# Shaping a minibinder against an ABM domain-containing protein

The target is an ABM domain-containing protein, with this sequence: MSVIMTMSVQGDPAKMEQIAGENPDRIRSIAERAKSHGLIAHRFYGSDDGQIMVVDEWPDPGSFQQFFEEATPEIQPIMQEVGASSEPQITFWRKLETHDDVGWES

The minibinder starts as: SLLERAVERLRRFLRRYFGPEEGEAYFQEYLRLAAEHAAARAARGPSSPEDAERDDIAHLLEYAYKVPFIEGQ

Modelled complex:
């Protein structure tokens, strides 16, 4: 059963978009490496109060761990550039069987 | 278990990154923090073994995130 992973940091969403716009290959190459470890879905979100959130779908938490340990040296500088200087909050979410799913074509 | 594998991978990662002696010291710190995290969760009420495992792995990864930051001081 796949899981959703959310990872949140305090940071500037506009700065995240700027970094991605200035060097899209930097961000895209990290996503491609995640795909090689089994990443199913990946999106960034920002809030008006200065939070950045990643929403990922992974086959299991271990797959994310293997990717994350390899990629942390590349990810952490990006987080510093958006103004994050401390631990992210990471949460894994199990899918609830509510029978009301909408969206996300396979 | 998924948690046992995650803990083994973290230990190897820390030892590779910092060397055997210092990496082991960081791993012992993680173990202490992990025990405190699990105790705090238990104090809030019961959770399923699967939910607790996912939460423990998430906590492990938050610790692992700091590793390059420690080096990049």
């Amino acid at each position: 059963m796949s899981v959703i992973m959310t990872m949140s940091v305090q940071g500037d969403p506009a700065k995240m978009e700027q970094i991605a716009g200035e060097n899209p290959d930097r961000i895209r190459s990290i996503a491609e490496r995640a795909k090689s470890h089994g990443l199913i879905a990946h999106r960034f979100y920002g809030s008006d109060d200065g939070q950045i959130m990643v929403v990922d779908e992974w086959p299991d938490p271990g797959s994310f761990q293997q990717f994350f340990e390899e990629a942390t040296p590349e990810i952490q500088p990006i987080m510093q550039e958006v103004g994050a200087s401390s631990e992210p909050q990471i949460t894994f979410w199990r899918k609830l069987e509510t029978h009301d799913d909408v969206g996300w074509e396979s | 278990s998924l948690l046992e594998r995650a803990v083994e991978r973290l230990r190897r990662f820390l030892r590779r990154y910092f060397g055997p002696e210092e990496g082991e010291a960081y791993f012992q710190e993680y173990l202490r923090l992990a025990a405190e995290h699990a105790a705090a969760r238990a104090a809030r009420g019961p959770s399923s073994p699967e939910d607790a495992e996912r939460d423990d792995i998430a906590h492990l990864l938050e610790y692992a995130y700091k590793v390059p930051f420690i080096e990049g001081q």

Every structure here is predicted, and every outcome is computed from those models rather than measured.

## Helix 3 and the surface around target F92

What happens when R54L replaces an arginine in the binder's helix 3? The mutant ranks far higher and becomes the parent sequence, the best design so far and the basis for further replacements. Binder R54 lies against target F92 but also holds its positive charge near target R94. Leucine keeps the F92 contact, and binder E50 now meets R94. The likely benefit is nonpolar packing without charge repulsion.

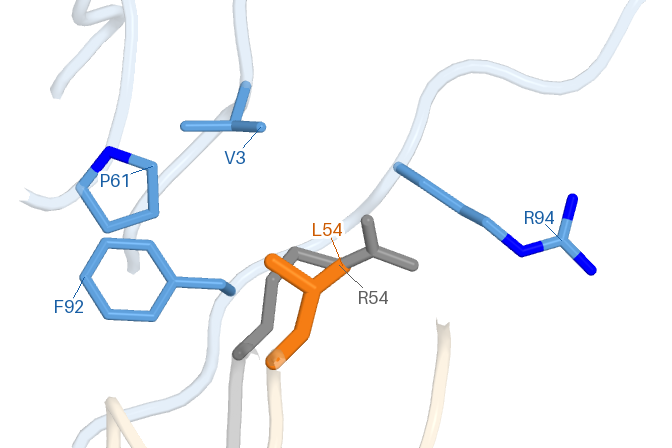
R54L is shown with the old side chain in gray, the new one in orange, and target V3, P61, F92 and R94 in blue. Here and below, any dashes link polar atoms that lie close in one sampled model; some don't hold up in repeat predictions, and the text doesn't count them.

How do I57E, Y65F and Q73R fare together? They rank far lower and are dropped. In the parent sequence, binder I57 rests on target P61 and F92, binder Y65 sits among target M7, F68, M79 and P88, and binder Q73 only grazes target Q76. The mutant cannot be placed reliably on the target. A charge at the nonpolar site of I57 is a plausible cause, though it is not isolated.

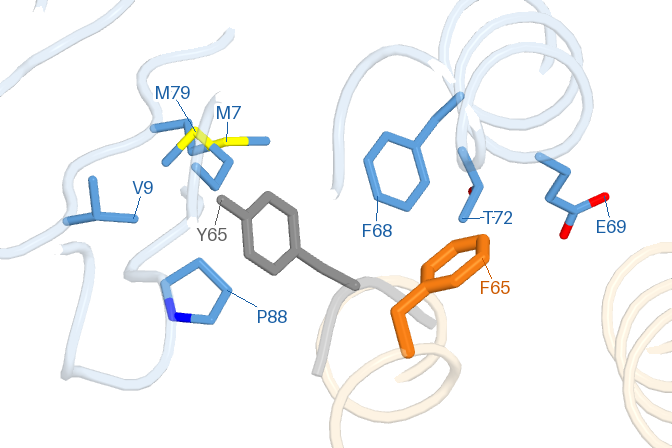
Y65F is overlaid on the parent's pose, near target M7, F68, M79 and P88.

What comes of shrinking two side chains with A58G and F69V? This mutant ranks lower, so the parent sequence stays. Binder A58 fits against target I90 and F92, which glycine hardly reaches. Binder V69 still meets target Q76, but binder Y65 loses target M7 and M79. Looser packing and glycine's tendency to weaken helices may both contribute.

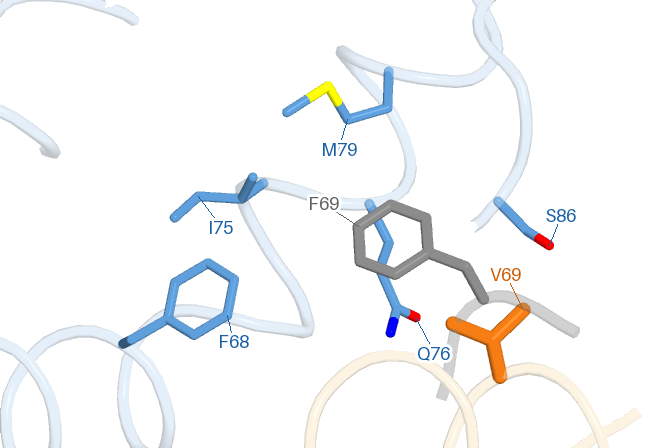
F69V appears with target F68, I75, Q76 and M79.

## The helical face around target F68, E69 and Q76

What does F13D do in the binder's helix 1? It is predicted to be damaging and is not kept. The ring of binder F13 lies along target E69, whereas aspartate sets one negative charge beside another. Binder R9 gains a salt bridge to E69, but binder Y65 loses target M7 and M79. Repulsion and lost packing probably outweigh the gain.

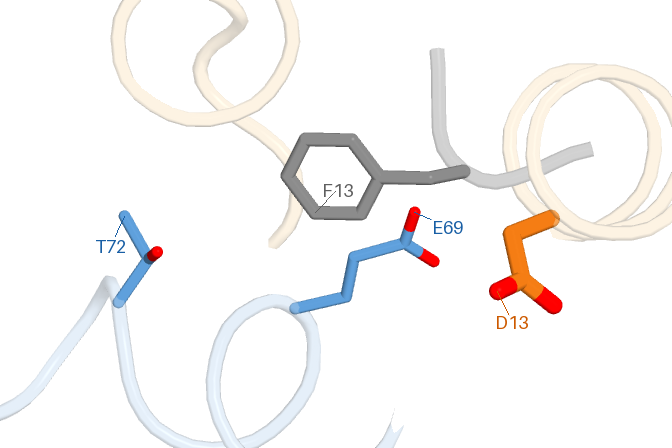
F13D is drawn beside target E69 and T72.

How does the larger ring of Y65W affect the design? It is predicted to be tolerated, ranking about the same, and the parent sequence keeps tyrosine. Tryptophan retains target M7, F68, M79 and P88 and adds I75, while binder P68 meets target Q76. This nonpolar patch seems to have room for extra bulk without rewarding it.

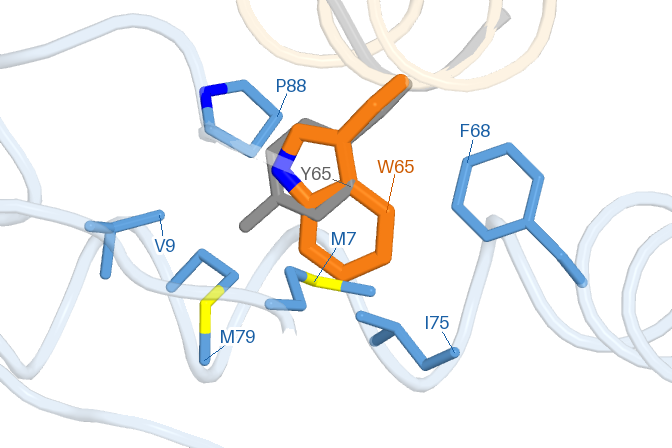
Y65W is shown among target M7, F68, I75, M79 and P88.

And F69M, which trades a ring for a flexible chain? The mutant ranks far worse and is set aside. Binder F69 leans on target Q76, but with methionine the model finds no dependable arrangement of the complex. A broad, rigid ring may matter here, though the old contact hardly explains so large a fall.

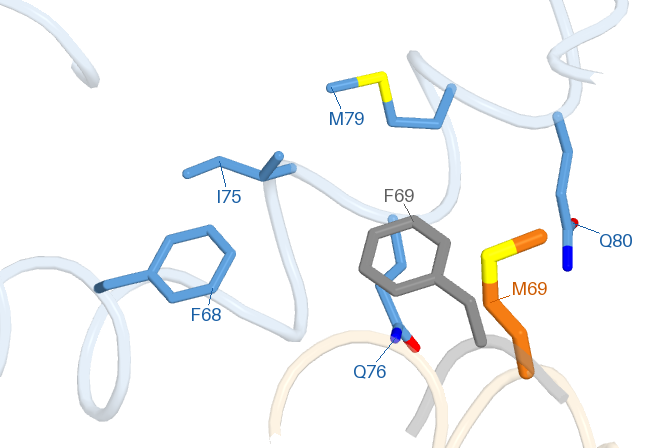
F69M appears with target F68, I75, Q76, M79 and Q80.

What follows from the neighboring replacements A64M and Y65I? Together they rank far better, and both enter the parent sequence. Binder A64 only brushes target F68, whereas methionine extends across target Q65, F68 and E69. Binder I65 keeps target F68, M79 and P88 and exchanges M7 for F64, and binder Y17 gains a hydrogen bond to target Q76. Fuller nonpolar coverage of F68 is a reasonable explanation, but the credit belongs to the pair.

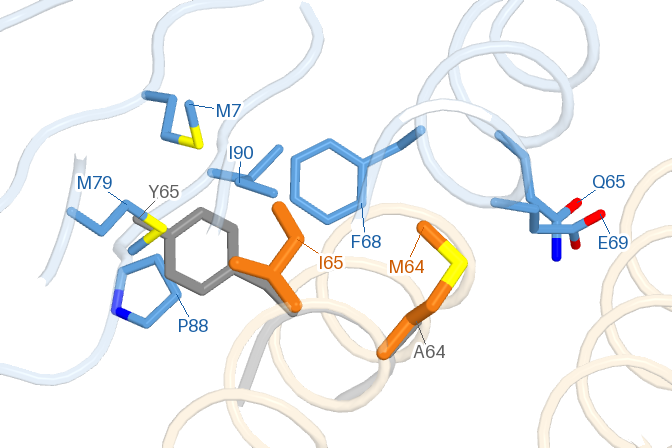
A64M and Y65I are drawn with target M7, Q65, F68, E69, M79 and P88.

## The strand at target I90

Where do E62S and I65F leave the design? It ranks far lower, and neither replacement is kept. Binder E62 lies along target P88, Q89 and I90 and hydrogen-bonds to the I90 backbone, while binder I65 occupies the patch around target F68. In the mutant the binder shifts position, and neither new residue holds a consistent contact. The pair may remove anchors that align helix 3.

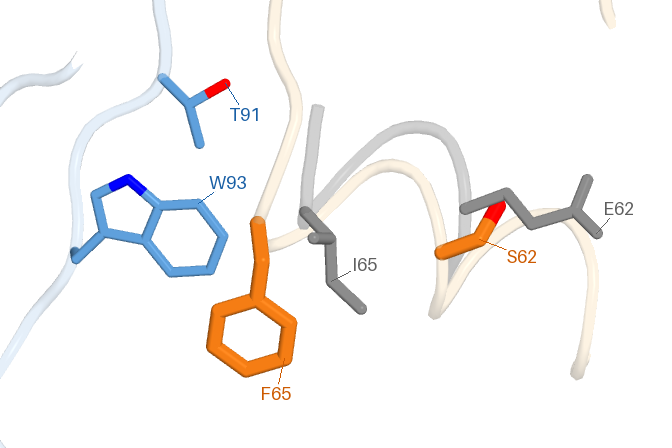
E62S and I65F are shown near target T91 and W93, with the old binder overlaid on the new pose.

What if E62R alone reverses the charge? This is predicted to be severely damaging, so glutamate stays. Arginine preserves the hydrogen bond to the target I90 backbone but gives up P88 and Q89. Binder A58 also loses target I90, and binder I65 loses target M79 while gaining I90. The backbone bond seems insufficient when the surrounding fit changes.

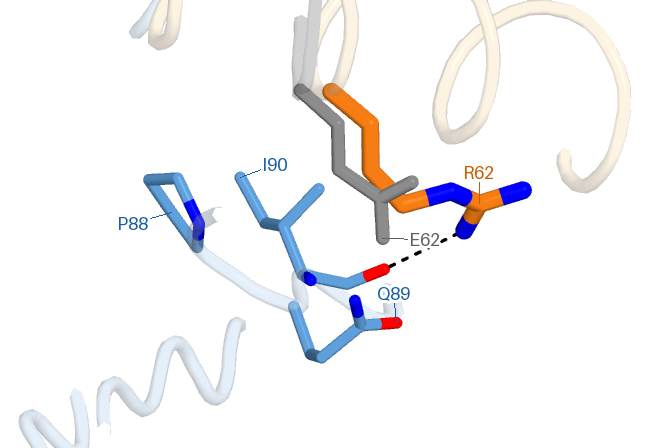
E62R appears beside target P88, Q89 and I90.

## The binder's termini and the outer half of helix 3

What is the effect of L2E, at the start of helix 1? The mutant ranks far worse, leaving the parent sequence unchanged. Binder L2 has no lasting contact with the target, and the mutant yields no trustworthy placement. The contacts do not explain this result.

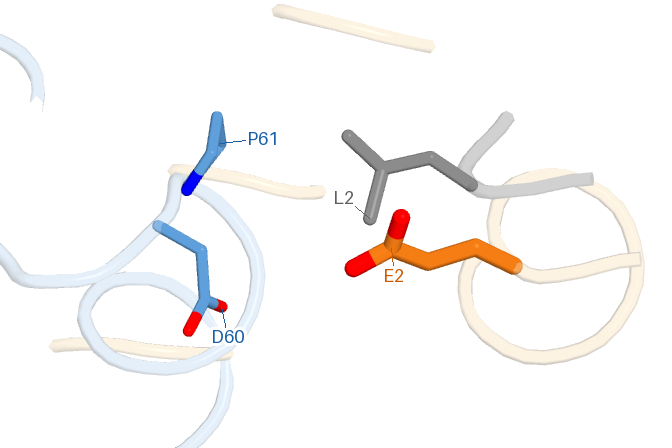
L2E is overlaid on the parent's pose, near target D60 and P61.

How does L2E behave alongside L33A and P68V? The combination is predicted to be advantageous, and all three join the parent sequence. Binder E2 sits near the like charge of target D60, binder position 33 in helix 2 has no regular target contact before or after, and binder V68 keeps proline's backbone hydrogen bond with target Q76. Binder F69 gains target F68 and I75, although binder I65 loses target F64 and M79. Removing proline may let the end of helix 3 settle differently, but no mutant isolates that. The effect of L2E evidently depends on its company.

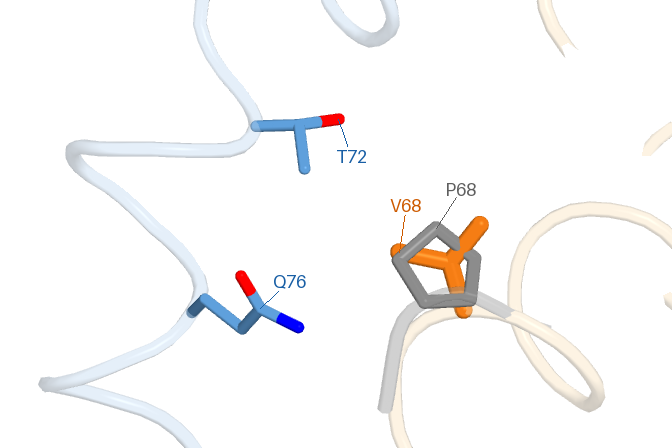
P68V is drawn with target T72 and Q76.

What happens when E62R is paired with I65W? The mutant ranks lower and is not carried forward. Binder R62 keeps the backbone bond to target I90 and exchanges Q89 for E87. Binder W65 adds target M7, V9 and M79 to isoleucine's F68 and P88, so wider contact does not ensure a higher rank. The earlier single replacements cast suspicion on arginine, though they had different parents.

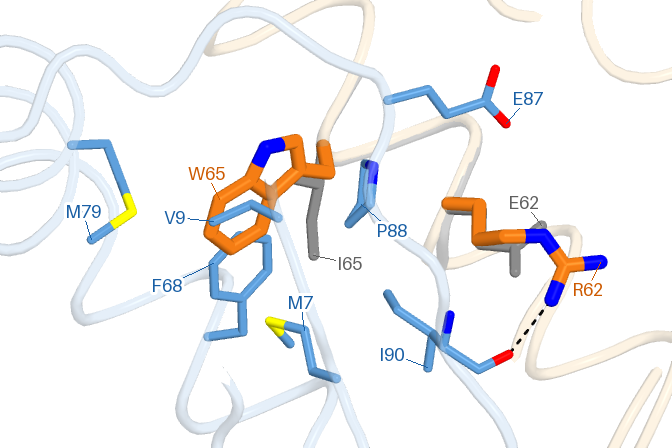
E62R and I65W appear among target M7, V9, F68, M79, E87, P88 and I90.

What does Q73N change at the binder's C terminus? The ranking is essentially level, and the parent sequence retains glutamine. Binder Q73 skims target Q76 and Q80, while the shorter asparagine forms a hydrogen bond to Q80. Such a bond on a terminal loop probably offers little over bonding to water.

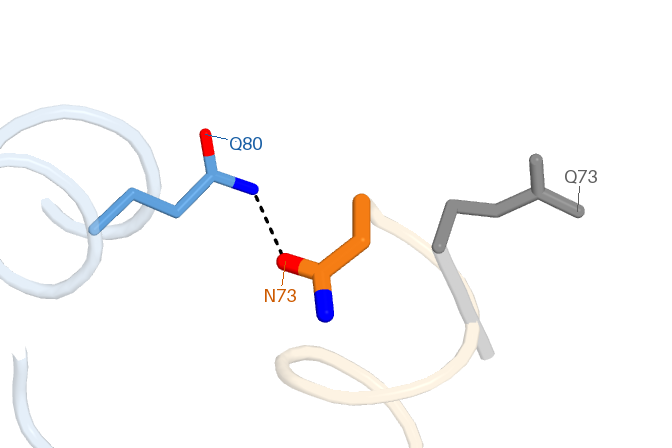
Q73N is shown next to target Q80.

## Helices 1 and 3 across target Q65, E69 and F92

How does a mutant carrying F13L, L54F and L60I compare? It ranks far worse and is discarded. Binder L13 still meets target E69, and binder I60, like leucine, scarcely reaches target Q65. Binder F54 spreads from target F92 onto V3, W93 and R94, while binder A58 loses target I90 and binder E62 loses target P88. Binder R12 and R16 gain salt bridges to E69 without rescuing the design. The larger ring may displace helix 3, although the other replacements could share the blame.

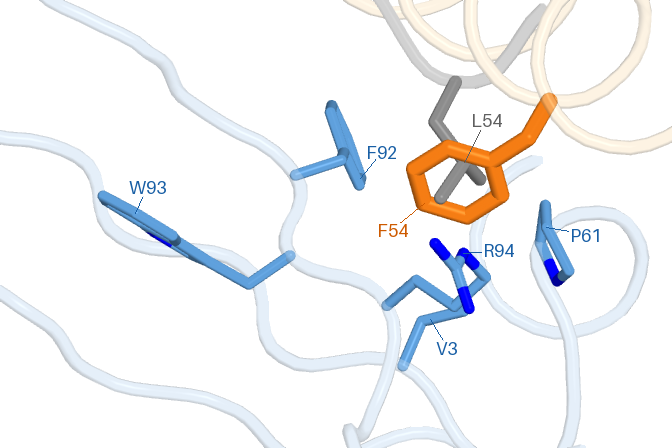
L54F is drawn with target V3, P61, F92, W93 and R94.

What about F13G together with D51Q? The pair is predicted to be damaging, and the parent sequence stands. Glycine removes the packing of binder F13 against target E69. Neutral glutamine gives up the salt bridge from binder D51 to target R94 and only glances off F92 and R94. Either loss could account for the decline.

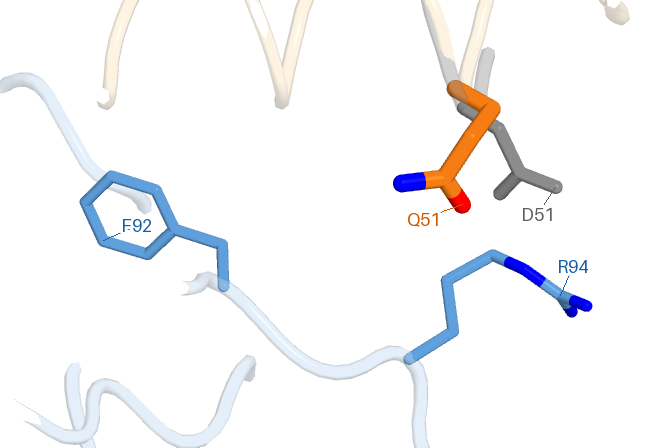
D51Q appears beside target F92 and R94.

Where do L10Y, E62D and M64S rank? They rank below the parent sequence and are left behind. Binder position 10 remains at the fringe of target Q65 and E69. The shorter binder D62 keeps target Q89 and the I90 backbone bond but misses P88, and binder S64 loses methionine's contact with target F68 and E69. Reduced reach at these two positions is the likeliest explanation.

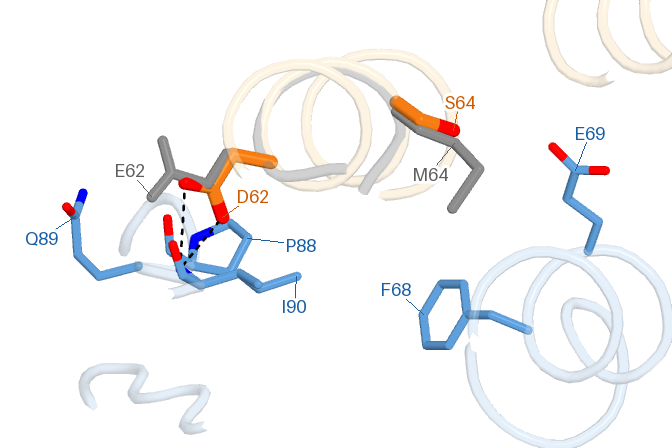
E62D and M64S are shown with target F68, E69, P88, Q89 and I90.

How does the design respond to R9T? It ranks worse, so arginine remains. Binder R9 stretches along target Q65 and Q66 and hydrogen-bonds to Q65. Threonine still touches Q65 but loses both the bond and Q66, which suggests that these amides favor a long hydrogen-bond donor.

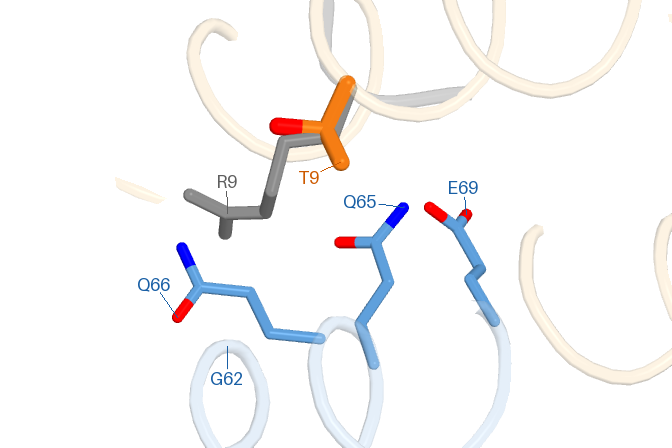
R9T is drawn with target G62, Q65, Q66 and E69.

What results from combining F13L, A58P and L61A? The mutant ranks far lower and is not adopted. In the parent sequence, binder F13 meets target E69, binder A58 nestles against target I90 and F92, and binder L61 spans target F64, Q65 and F92. No reliable complex emerges for the mutant. Proline may distort the middle of helix 3 and alanine may leave a cavity, but their effects cannot be separated.

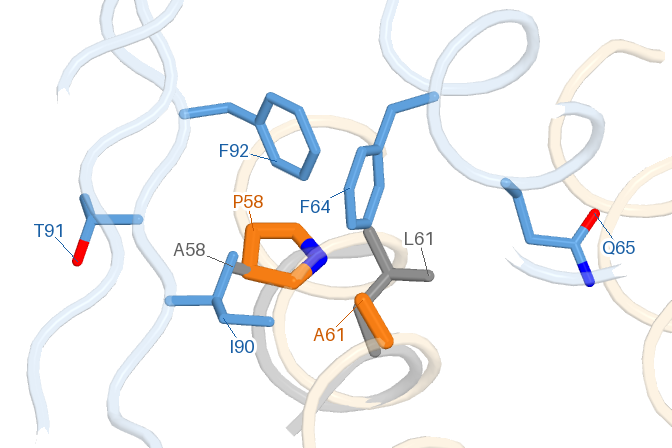
A58P and L61A appear with target F64, Q65, I90, T91 and F92.

## The interface as a whole

The best design overall carries L2E, L33A, R54L, A64M, Y65I and P68V. It ranks far higher than the starting design, and its interface is predicted with confidence.

Its sequence is: SELERAVERLRRFLRRYFGPEEGEAYFQEYLRAAAEHAAARAARGPSSPEDAELDDIAHLLEYMIKVVFIEGQ

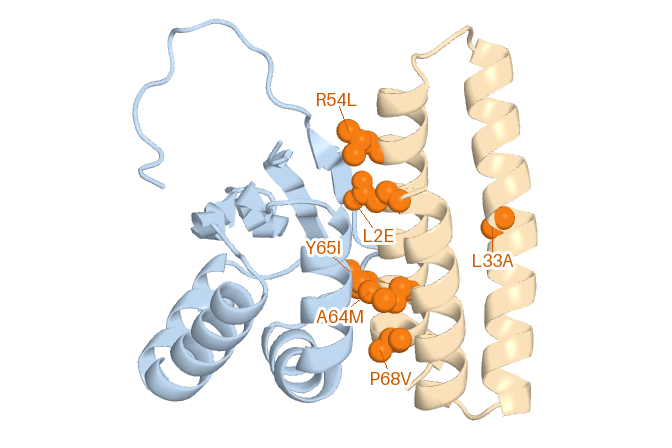
The final complex shows the target in pale blue and the binder in pale orange, with side chains that differ from the start as orange spheres.

The predictions favor a helix 3 that lays a nonpolar face across target F92, I90, F64, F68 and P88. On the binder, that means leucine at 54, a compact alanine at 58, leucine at 61, methionine at 64 paired with isoleucine at 65, and an aromatic ring at 69 near target I75 and Q76. The preferences at 54 and 69 are supported by single replacements, while the others rest on contacts and combined changes.

Around that face, the models favor side chains with enough reach and suitable charge: binder E62 along the target strand at I90, binder D51 opposite target R94, binder R9 at target Q65 and Q66, and the uncharged ring of binder F13 over target E69. Binder Y17 adds a hydrogen bond to target Q76, and binder K66 a salt bridge to target E87.

The predictions argue against a positive charge at binder position 54, an acid at 13, arginine at 62, methionine at 69 and threonine at 9. They also disfavor combinations that put glycine or proline at 58 or trim the side chains at 61 or 64. Extra bulk at 65 or a hydrogen bond from the binder's tail brings no predicted gain by itself.